# A nanobody against a bacterial sulfurtransferase

The target was a bacterial rhodanese-related sulfurtransferase, or possibly one domain of it.

Target sequence: MQTIDRESLRLKMRSADDLTVVEVLPKKSYDKFHIPGAINVPVGSDDFAERIQAAANKDDEVVVYCQNTECDASPRAAEKMEKLGFTKVFDYEAGKDDWRDAGLPVEPH

Starting nanobody: QLQLVESGGGLVQAGGSMRLSCAASRNVIFDAMGWHRQAPGKQRELVAKIIDGETEYADSVKGRFTISRDNTKNTVYLQMNSLKVEDTAVYYCAAFSERTLLRYWGQGTQVTVSS

A model of the two together, with the target as the first chain:
């Protein structure tokens, strides 16, 4: 699995044609705020494998993220996705706290 | 809500030409615009995109297709020349806004190339 930083994620969002951005935290956290356009697939849910495979093709670029550098949900999700056959999984390790702290847009406002 | 609306699709004979248009339902500045297509049973693929005046094309359409945009109308065009049967697909307009960090998609327009 690969890691990316905030600026690399912004570049992918601007230029990539089939990028899927996934918050892997519980729904409560996603509803509080998330990166614009991100979908929510909690890594701890029983149906994670089913939902992630419905959301993206295995050769699409997928970025996973969670709260911050102390959160292990996104590296766990990336590892599960690689075992499922996803070939372009990126872990935004700094997470949505880094995104918000940089002053970037979030949903909901 | 903001929508992208494609027009100009339809039936055309192989070797013919067709021009697709896509306009936003509201006046919005997009940082990137482009066209994708999806043939039956296939994954959607990039056809052409334009970012800051720089264009990119799929290898299969280079020299035949031209993307352009009209920033005053927030419109993107795809000129398709020397059409082949394998160009048959639903063509989707796409655009990205740096203000919202969202990518928007149109509902698609059918292009059918007959031999």
């Amino acid at each position: 699995m690969q890691t990316i930083d905030r600026e690399s994620l912004r570049l992918k969002m601007r230029s990539a044609d089939d990028l899927t951005v996934v918050e892997v935290l519980p729904k409560k956290s996603y509803d509080k705020f998330h990166i614009p356009g991100a979908i929510n697939v909690p890594v701890g849910s029983d149906d994670f494998a089913e939902r992630i495979q419905a959301a993206a093709n295995k050769d699409d670029e997928v970025v996973v993220y969670c709260q911050n550098t102390e959160c292990d949900a996104s590296p766990r999700a990336a590892e599960k996705m690689e075992k499922l056959g996803f070939t372009k999984v990126f872990d935004y390790e700094a997470g949505k706290d880094d995104w918000r702290d940089a002053g970037l847009p979030v949903e909901p406002h | 809500q903001l929508q992208l609306v494609e027009s100009g699709g339809g039936l055309v004979q192989a070797g013919g030409s067709m021009r697709l248009s896509c306009a936003a339902s509201r006046n919005v500045i997009f940082d990137a615009m482009g066209w994708h297509r999806q043939a039956p049973g296939k994954q959607r693929e990039l056809v052409a995109k334009i970012i800051d005046g720089e264009t990119e094309y799929a290898d299969s359409v280079k020299g035949r297709f031209t993307i352009s945009r009209d920033n005053t109308k927030n419109t993107v065009y795809l000129q398709m020349n020397s059409l082949k049967v394998e160009d048959t697909a639903v063509y989707y307009c796409a655009a990205f806004s740096e203000r919202t960090l969202l990518r928007y998609w149109g509902q698609g327009t059918q292009v059918t190339v007959s031999s």

The site centred on the target's helical Arg10, Met13, Arg14 and Ser15, continuing into Ala16 and Asp17, beside a nonpolar patch of Pro36, Trp99 and Pro105. Residues are numbered sequentially along each chain, without an antibody scheme.

Each variant was compared with its parent, the best design up to that point. All structures and outcomes were computed from models of the interface; none was measured.

## 1. Positions 100, 102 and 103

Swapping threonine 100 to serine, leucine 102 to glutamate and arginine 103 to leucine was predicted to weaken binding greatly. No reliable pose emerged. In the parent's CDR3, Leu102 rested on target Pro36, Thr100 grazed it, and Arg103 hydrogen-bonded to the target backbone at Arg14 and Ala16, which a leucine side chain cannot do.

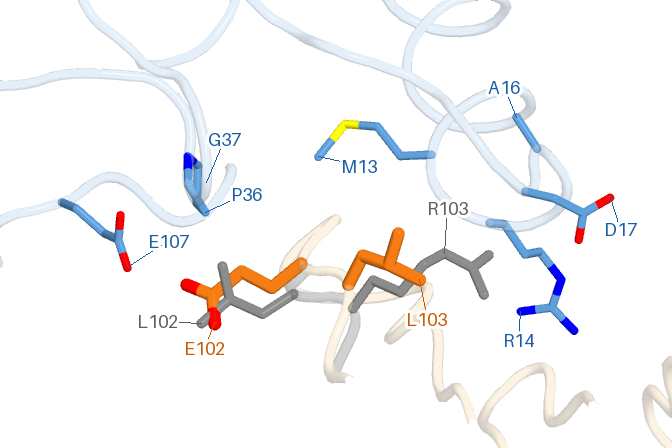
Arginine 103 to leucine and leucine 102 to glutamate, overlaid on the parent's pose, with old side chains gray, new ones orange and target residues, including Arg14, Ala16 and Pro36, blue. Only one of the repeated predictions is pictured each time, with dashes for its possible hydrogen bonds; a bond that most other predictions lack is treated as absent in the text.

## 2. Position 102

Leucine 102 to arginine left predicted affinity about level. Arginine kept the contact with target Pro36, reached Gly37 and formed a salt bridge with Glu107. The cost of desolvating those charges may have offset the gain, and the parent stayed.

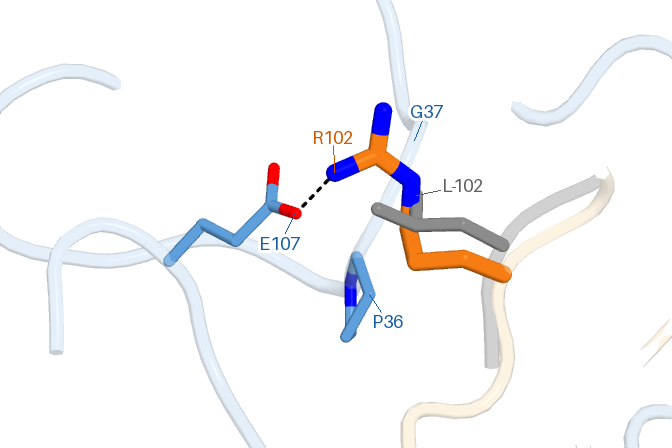
Leucine 102 to arginine, beside target Pro36, Gly37 and Glu107.

## 3. Positions 98 and 102

Glutamate 98 to aspartate with leucine 102 to arginine came out ahead in the prediction and became the parent. Arg102 again paired with target Glu107. The shorter Asp98 kept the salt bridge to target Arg14 but lost that to Arg10, while binder Leu101 shifted from target Pro36 to Leu104. Comparison with variant 2 pointed to Asp98, at least alongside Arg102, though the contacts did not show why.

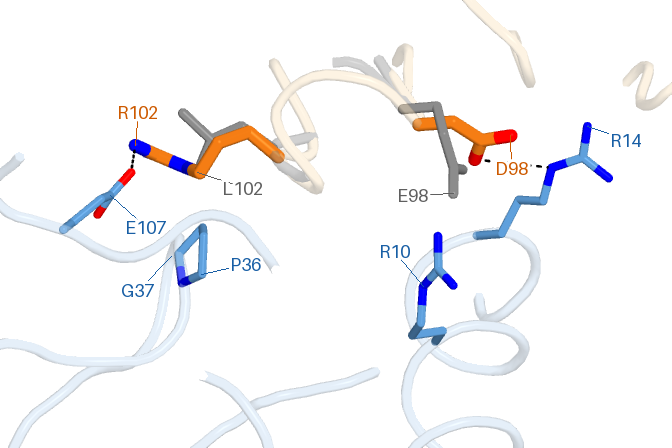
Leucine 102 to arginine and glutamate 98 to aspartate, with target Arg10, Arg14 and Glu107.

## 4. Position 101

With leucine 101 to isoleucine, predicted affinity fell. This CDR3 residue kept target Trp99 and Pro105 and traded Leu104 for Met13 and Pro36. Elsewhere, binder Asp31 and Lys49 lost their respective salt bridges to target Arg14 and Asp17. Branching nearer the backbone may have altered how the nanobody sat.

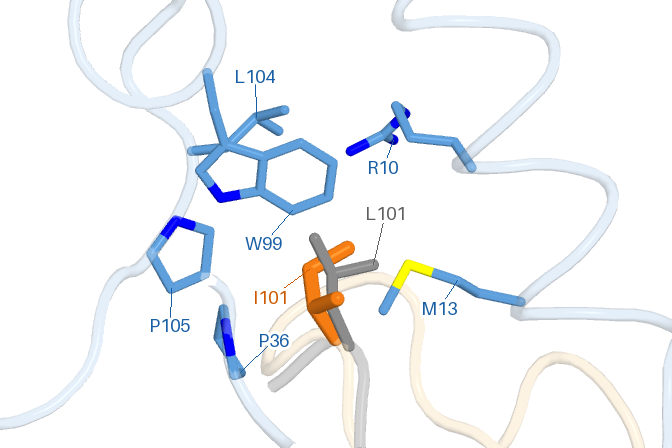
Leucine 101 to isoleucine, among target Met13, Pro36, Trp99 and Pro105.

## 5. Positions 51 and 102

Isoleucine 51 to lysine plus arginine 102 to serine came out far behind in the prediction. The complex could not be modelled with confidence. A charge replaced the CDR2 hydrocarbon that had lain against target Ser15, and serine could not reproduce the salt bridge to target Glu107. Either might have mattered.

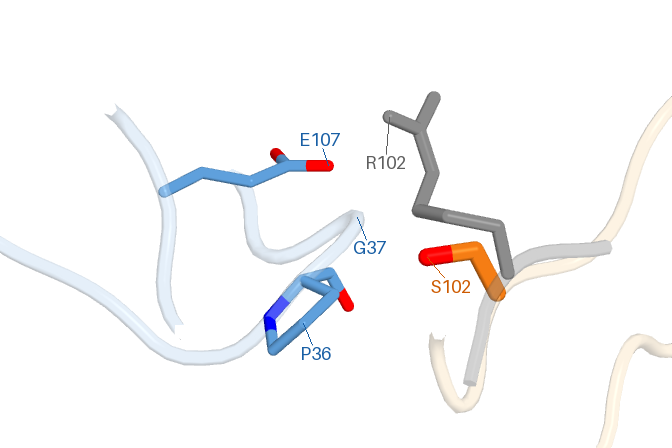
Arginine 102 to serine, overlaid on the parent's pose near target Pro36 and Glu107.

## 6. Positions 31 and 102

Swapping aspartate 31 to tryptophan and arginine 102 to histidine sharply lowered predicted affinity. The pose was uncertain. Plausible causes were a bulky ring replacing a CDR1 acid near target Arg14, and a shorter, mostly neutral side chain facing target Glu107.

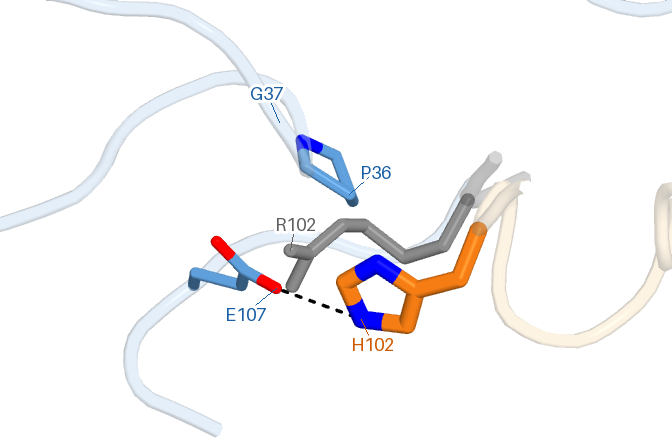
Arginine 102 to histidine, with target Pro36, Gly37 and Glu107.

## 7. Position 32

Alanine 32 to glutamine made little difference to predicted binding and was not kept. Glutamine lay against target Arg14 and hydrogen-bonded to its backbone, but binder Asp31 lost its bridge to that arginine, and Lys49 its bond to target Ser15. Gains and losses apparently cancelled.

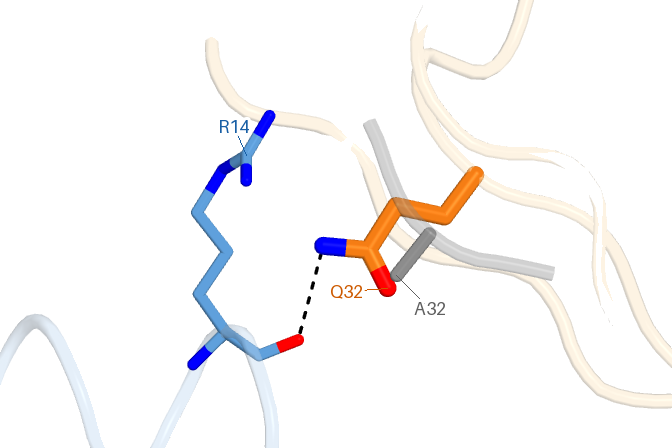
Alanine 32 to glutamine, beside target Arg14.

## 8. Positions 31, 52 and 98

Aspartate 31 to arginine, aspartate 52 to asparagine and aspartate 98 to threonine were together predicted to weaken binding. All three acids had paired with target Arg14. Their replacements hydrogen-bonded to target Asp18, Leu19, Thr20 and Ala55 in a different pose, suggesting that the acidic cluster had positioned the nanobody.

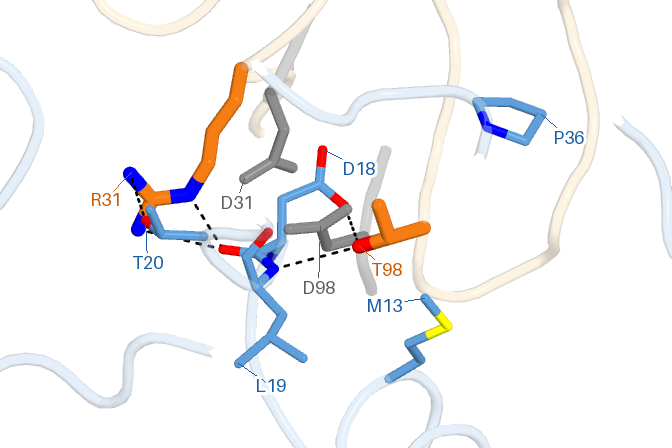
Aspartate 31 to arginine and aspartate 98 to threonine near target Asp18, Leu19 and Thr20, with the parent overlaid on the new pose.

## 9. Position 52

Aspartate 52 to glycine lowered predicted affinity. This CDR2 position lost its salt bridge to target Arg14, the bridges from binder Asp31 and Lys49 disappeared too, and Ile51 left target Ser15. The aspartate may have supplied both charge and loop stability.

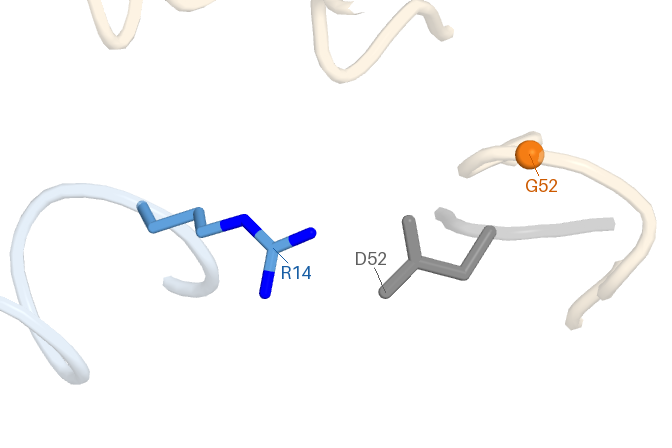
Aspartate 52 to glycine, near target Arg14.

## 10. Position 101

Leucine 101 to methionine was predicted to strengthen binding and was carried forward. Methionine retained target Trp99 and Pro105, gave up Leu104 and added Arg10, Met13 and Pro36. Its flexible, unbranched chain probably followed this surface better than leucine or isoleucine could.

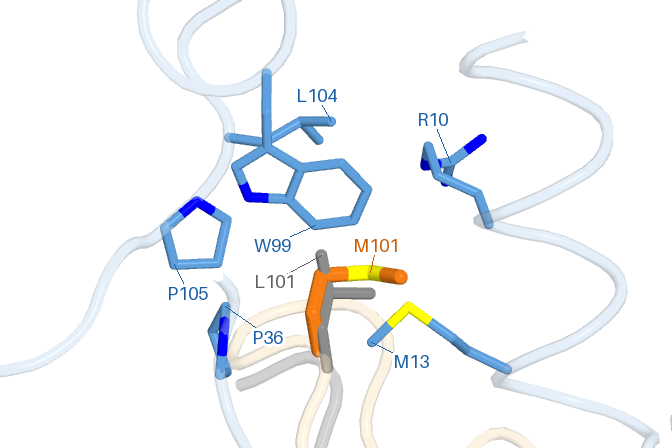
Leucine 101 to methionine, among target Arg10, Met13, Pro36, Trp99 and Pro105.

## 11. Positions 102 and 103

Arginine 102 to glycine with arginine 103 to lysine fell behind in the prediction. Glycine gave up target Pro36, Gly37 and Glu107. Lysine, lacking arginine's broad array of donors, bonded to the target backbone at Ala16 but no longer at Arg14.

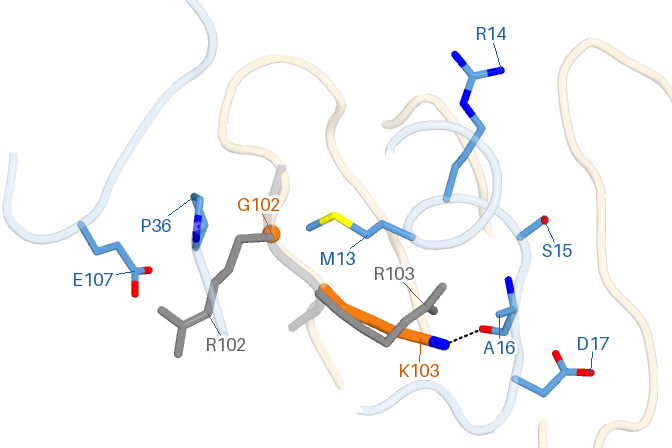
Arginine 103 to lysine and arginine 102 to glycine, with target Arg14, Ala16, Pro36 and Glu107.

## 12. Positions 52, 96 and 102

After swapping aspartate 52 to serine, phenylalanine 96 to valine and arginine 102 to lysine, predicted affinity fell steeply. No dependable pose was found. The swaps removed an acid facing target Arg14 and a ring covering target Met13 and Arg14, and shortened the partner of target Glu107; their effects could not be separated.

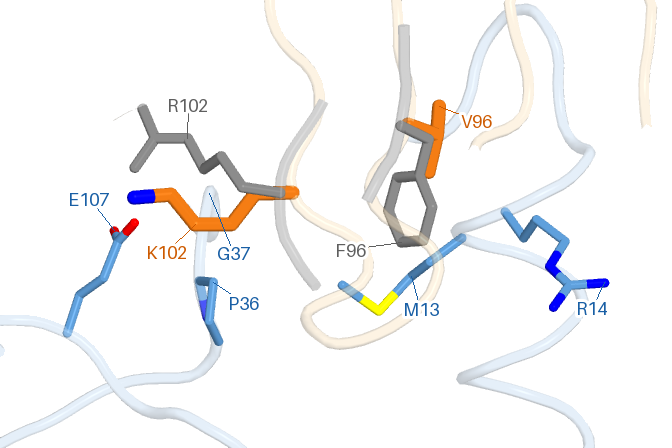
Arginine 102 to lysine and phenylalanine 96 to valine, overlaid on the parent's pose near target Met13, Arg14 and Glu107.

## 13. Positions 31, 49 and 102

Aspartate 31 to glutamate, lysine 49 to arginine and arginine 102 to threonine weakened predicted binding. Glu31 lay against target Arg14, which Asp31 by now only grazed. However, Arg49 lacked lysine's salt bridge to target Asp17, and Thr102 made none to target Glu107, losses that probably outweighed the new contact.

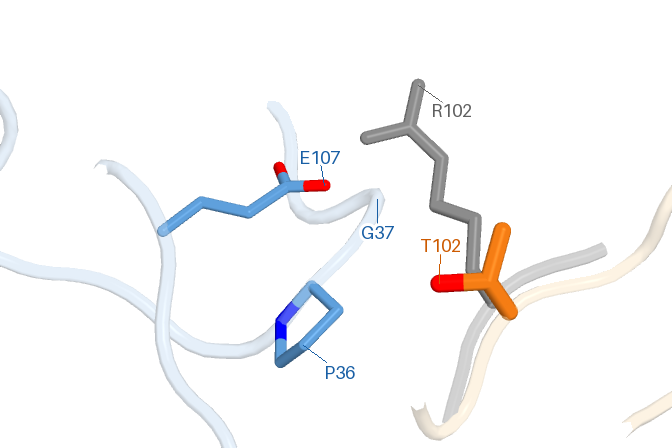
Arginine 102 to threonine, with target Pro36, Gly37 and Glu107.

## 14. Positions 31, 97 and 99

Aspartate 31 to methionine, serine 97 to aspartate and arginine 99 to glutamate came out behind in the prediction. None of these positions made substantial target contact before or after, so the contacts left the decline unexplained.

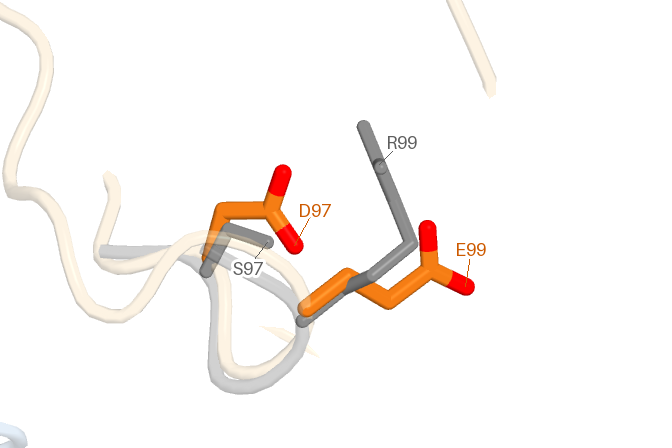
Arginine 99 to glutamate and serine 97 to aspartate, with no target residue near enough to draw.

## 15. Positions 31 and 99

With aspartate 31 to isoleucine and arginine 99 to tryptophan, predicted affinity dropped. The new tryptophan, like arginine, only brushed target Pro105. Ile31 settled against target Arg14, but binder Asp52 lost its salt bridge there, possibly a poor exchange.

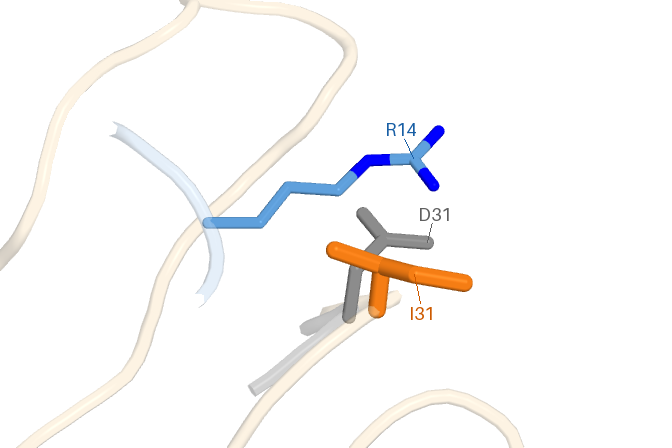
Aspartate 31 to isoleucine, beside target Arg14.

## 16. Positions 28, 32 and 55

Valine 28 to isoleucine, alanine 32 to proline and threonine 55 to isoleucine raised predicted affinity, and all three were kept. Binder Pro32 and Asp98 now packed against target Arg14, while neither isoleucine made lasting target contact. Proline may also have stiffened CDR1, but its contribution was not isolated.

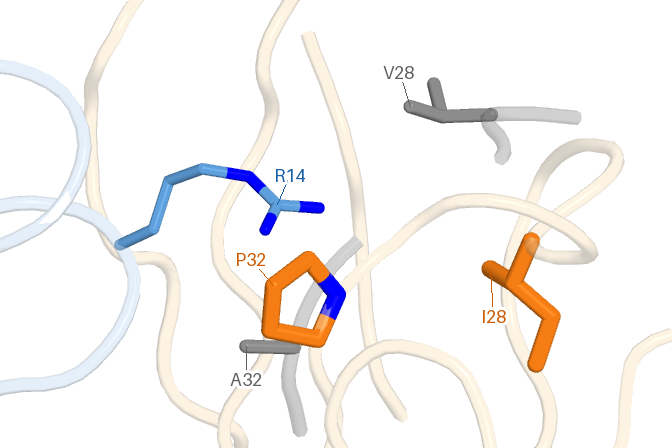
Alanine 32 to proline and valine 28 to isoleucine, with target Arg14.

## 17. Positions 32 and 99

Proline 32 to alanine with arginine 99 to glutamate was predicted to weaken binding. Binder positions 32 and 98 lost their packing against target Arg14, although Ile51 gained some. This was consistent with a useful proline, but the charge reversal, also present in variant 14, could have contributed.

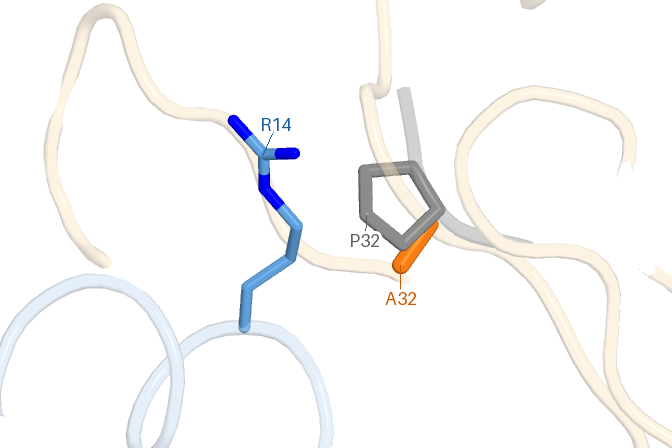
Proline 32 to alanine, beside target Arg14.

## What the predictions favored

Variant 16 was the best design, far ahead of the start in the prediction, with an interface modelled at moderate confidence. It carried the new residues Ile28, Pro32, Ile55, Asp98, Met101 and Arg102.

Final sequence: QLQLVESGGGLVQAGGSMRLSCAASRNIIFDPMGWHRQAPGKQRELVAKIIDGEIEYADSVKGRFTISRDNTKNTVYLQMNSLKVEDTAVYYCAAFSDRTMRRYWGQGTQVTVSS

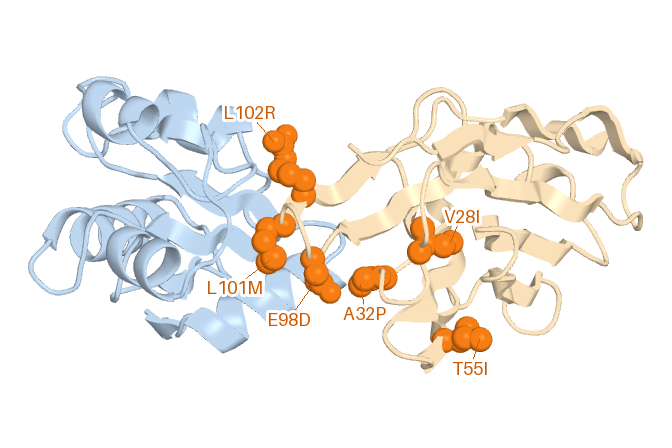
The final complex, with the target pale blue, the binder pale orange and side chains changed from the start as orange spheres.

The predictions favored surrounding target Arg14 with short acids at binder positions 52 and 98 and nonpolar rings at 32 and 96. At 101 they preferred flexible methionine across target Met13, Pro36, Trp99 and Pro105. Basic residues completed the interface: Lys49 paired with target Asp17, Arg103 bonded to the target backbone, and Arg102 paired with target Glu107, though it brought no gain alone.

The models disfavored isoleucine at 101, glycine at 52 and stripping the acidic cluster. Every variant replacing binder Asp31, Arg99, Arg102 or Arg103 also fell behind, always with other swaps present, so the case for keeping each was only suggestive.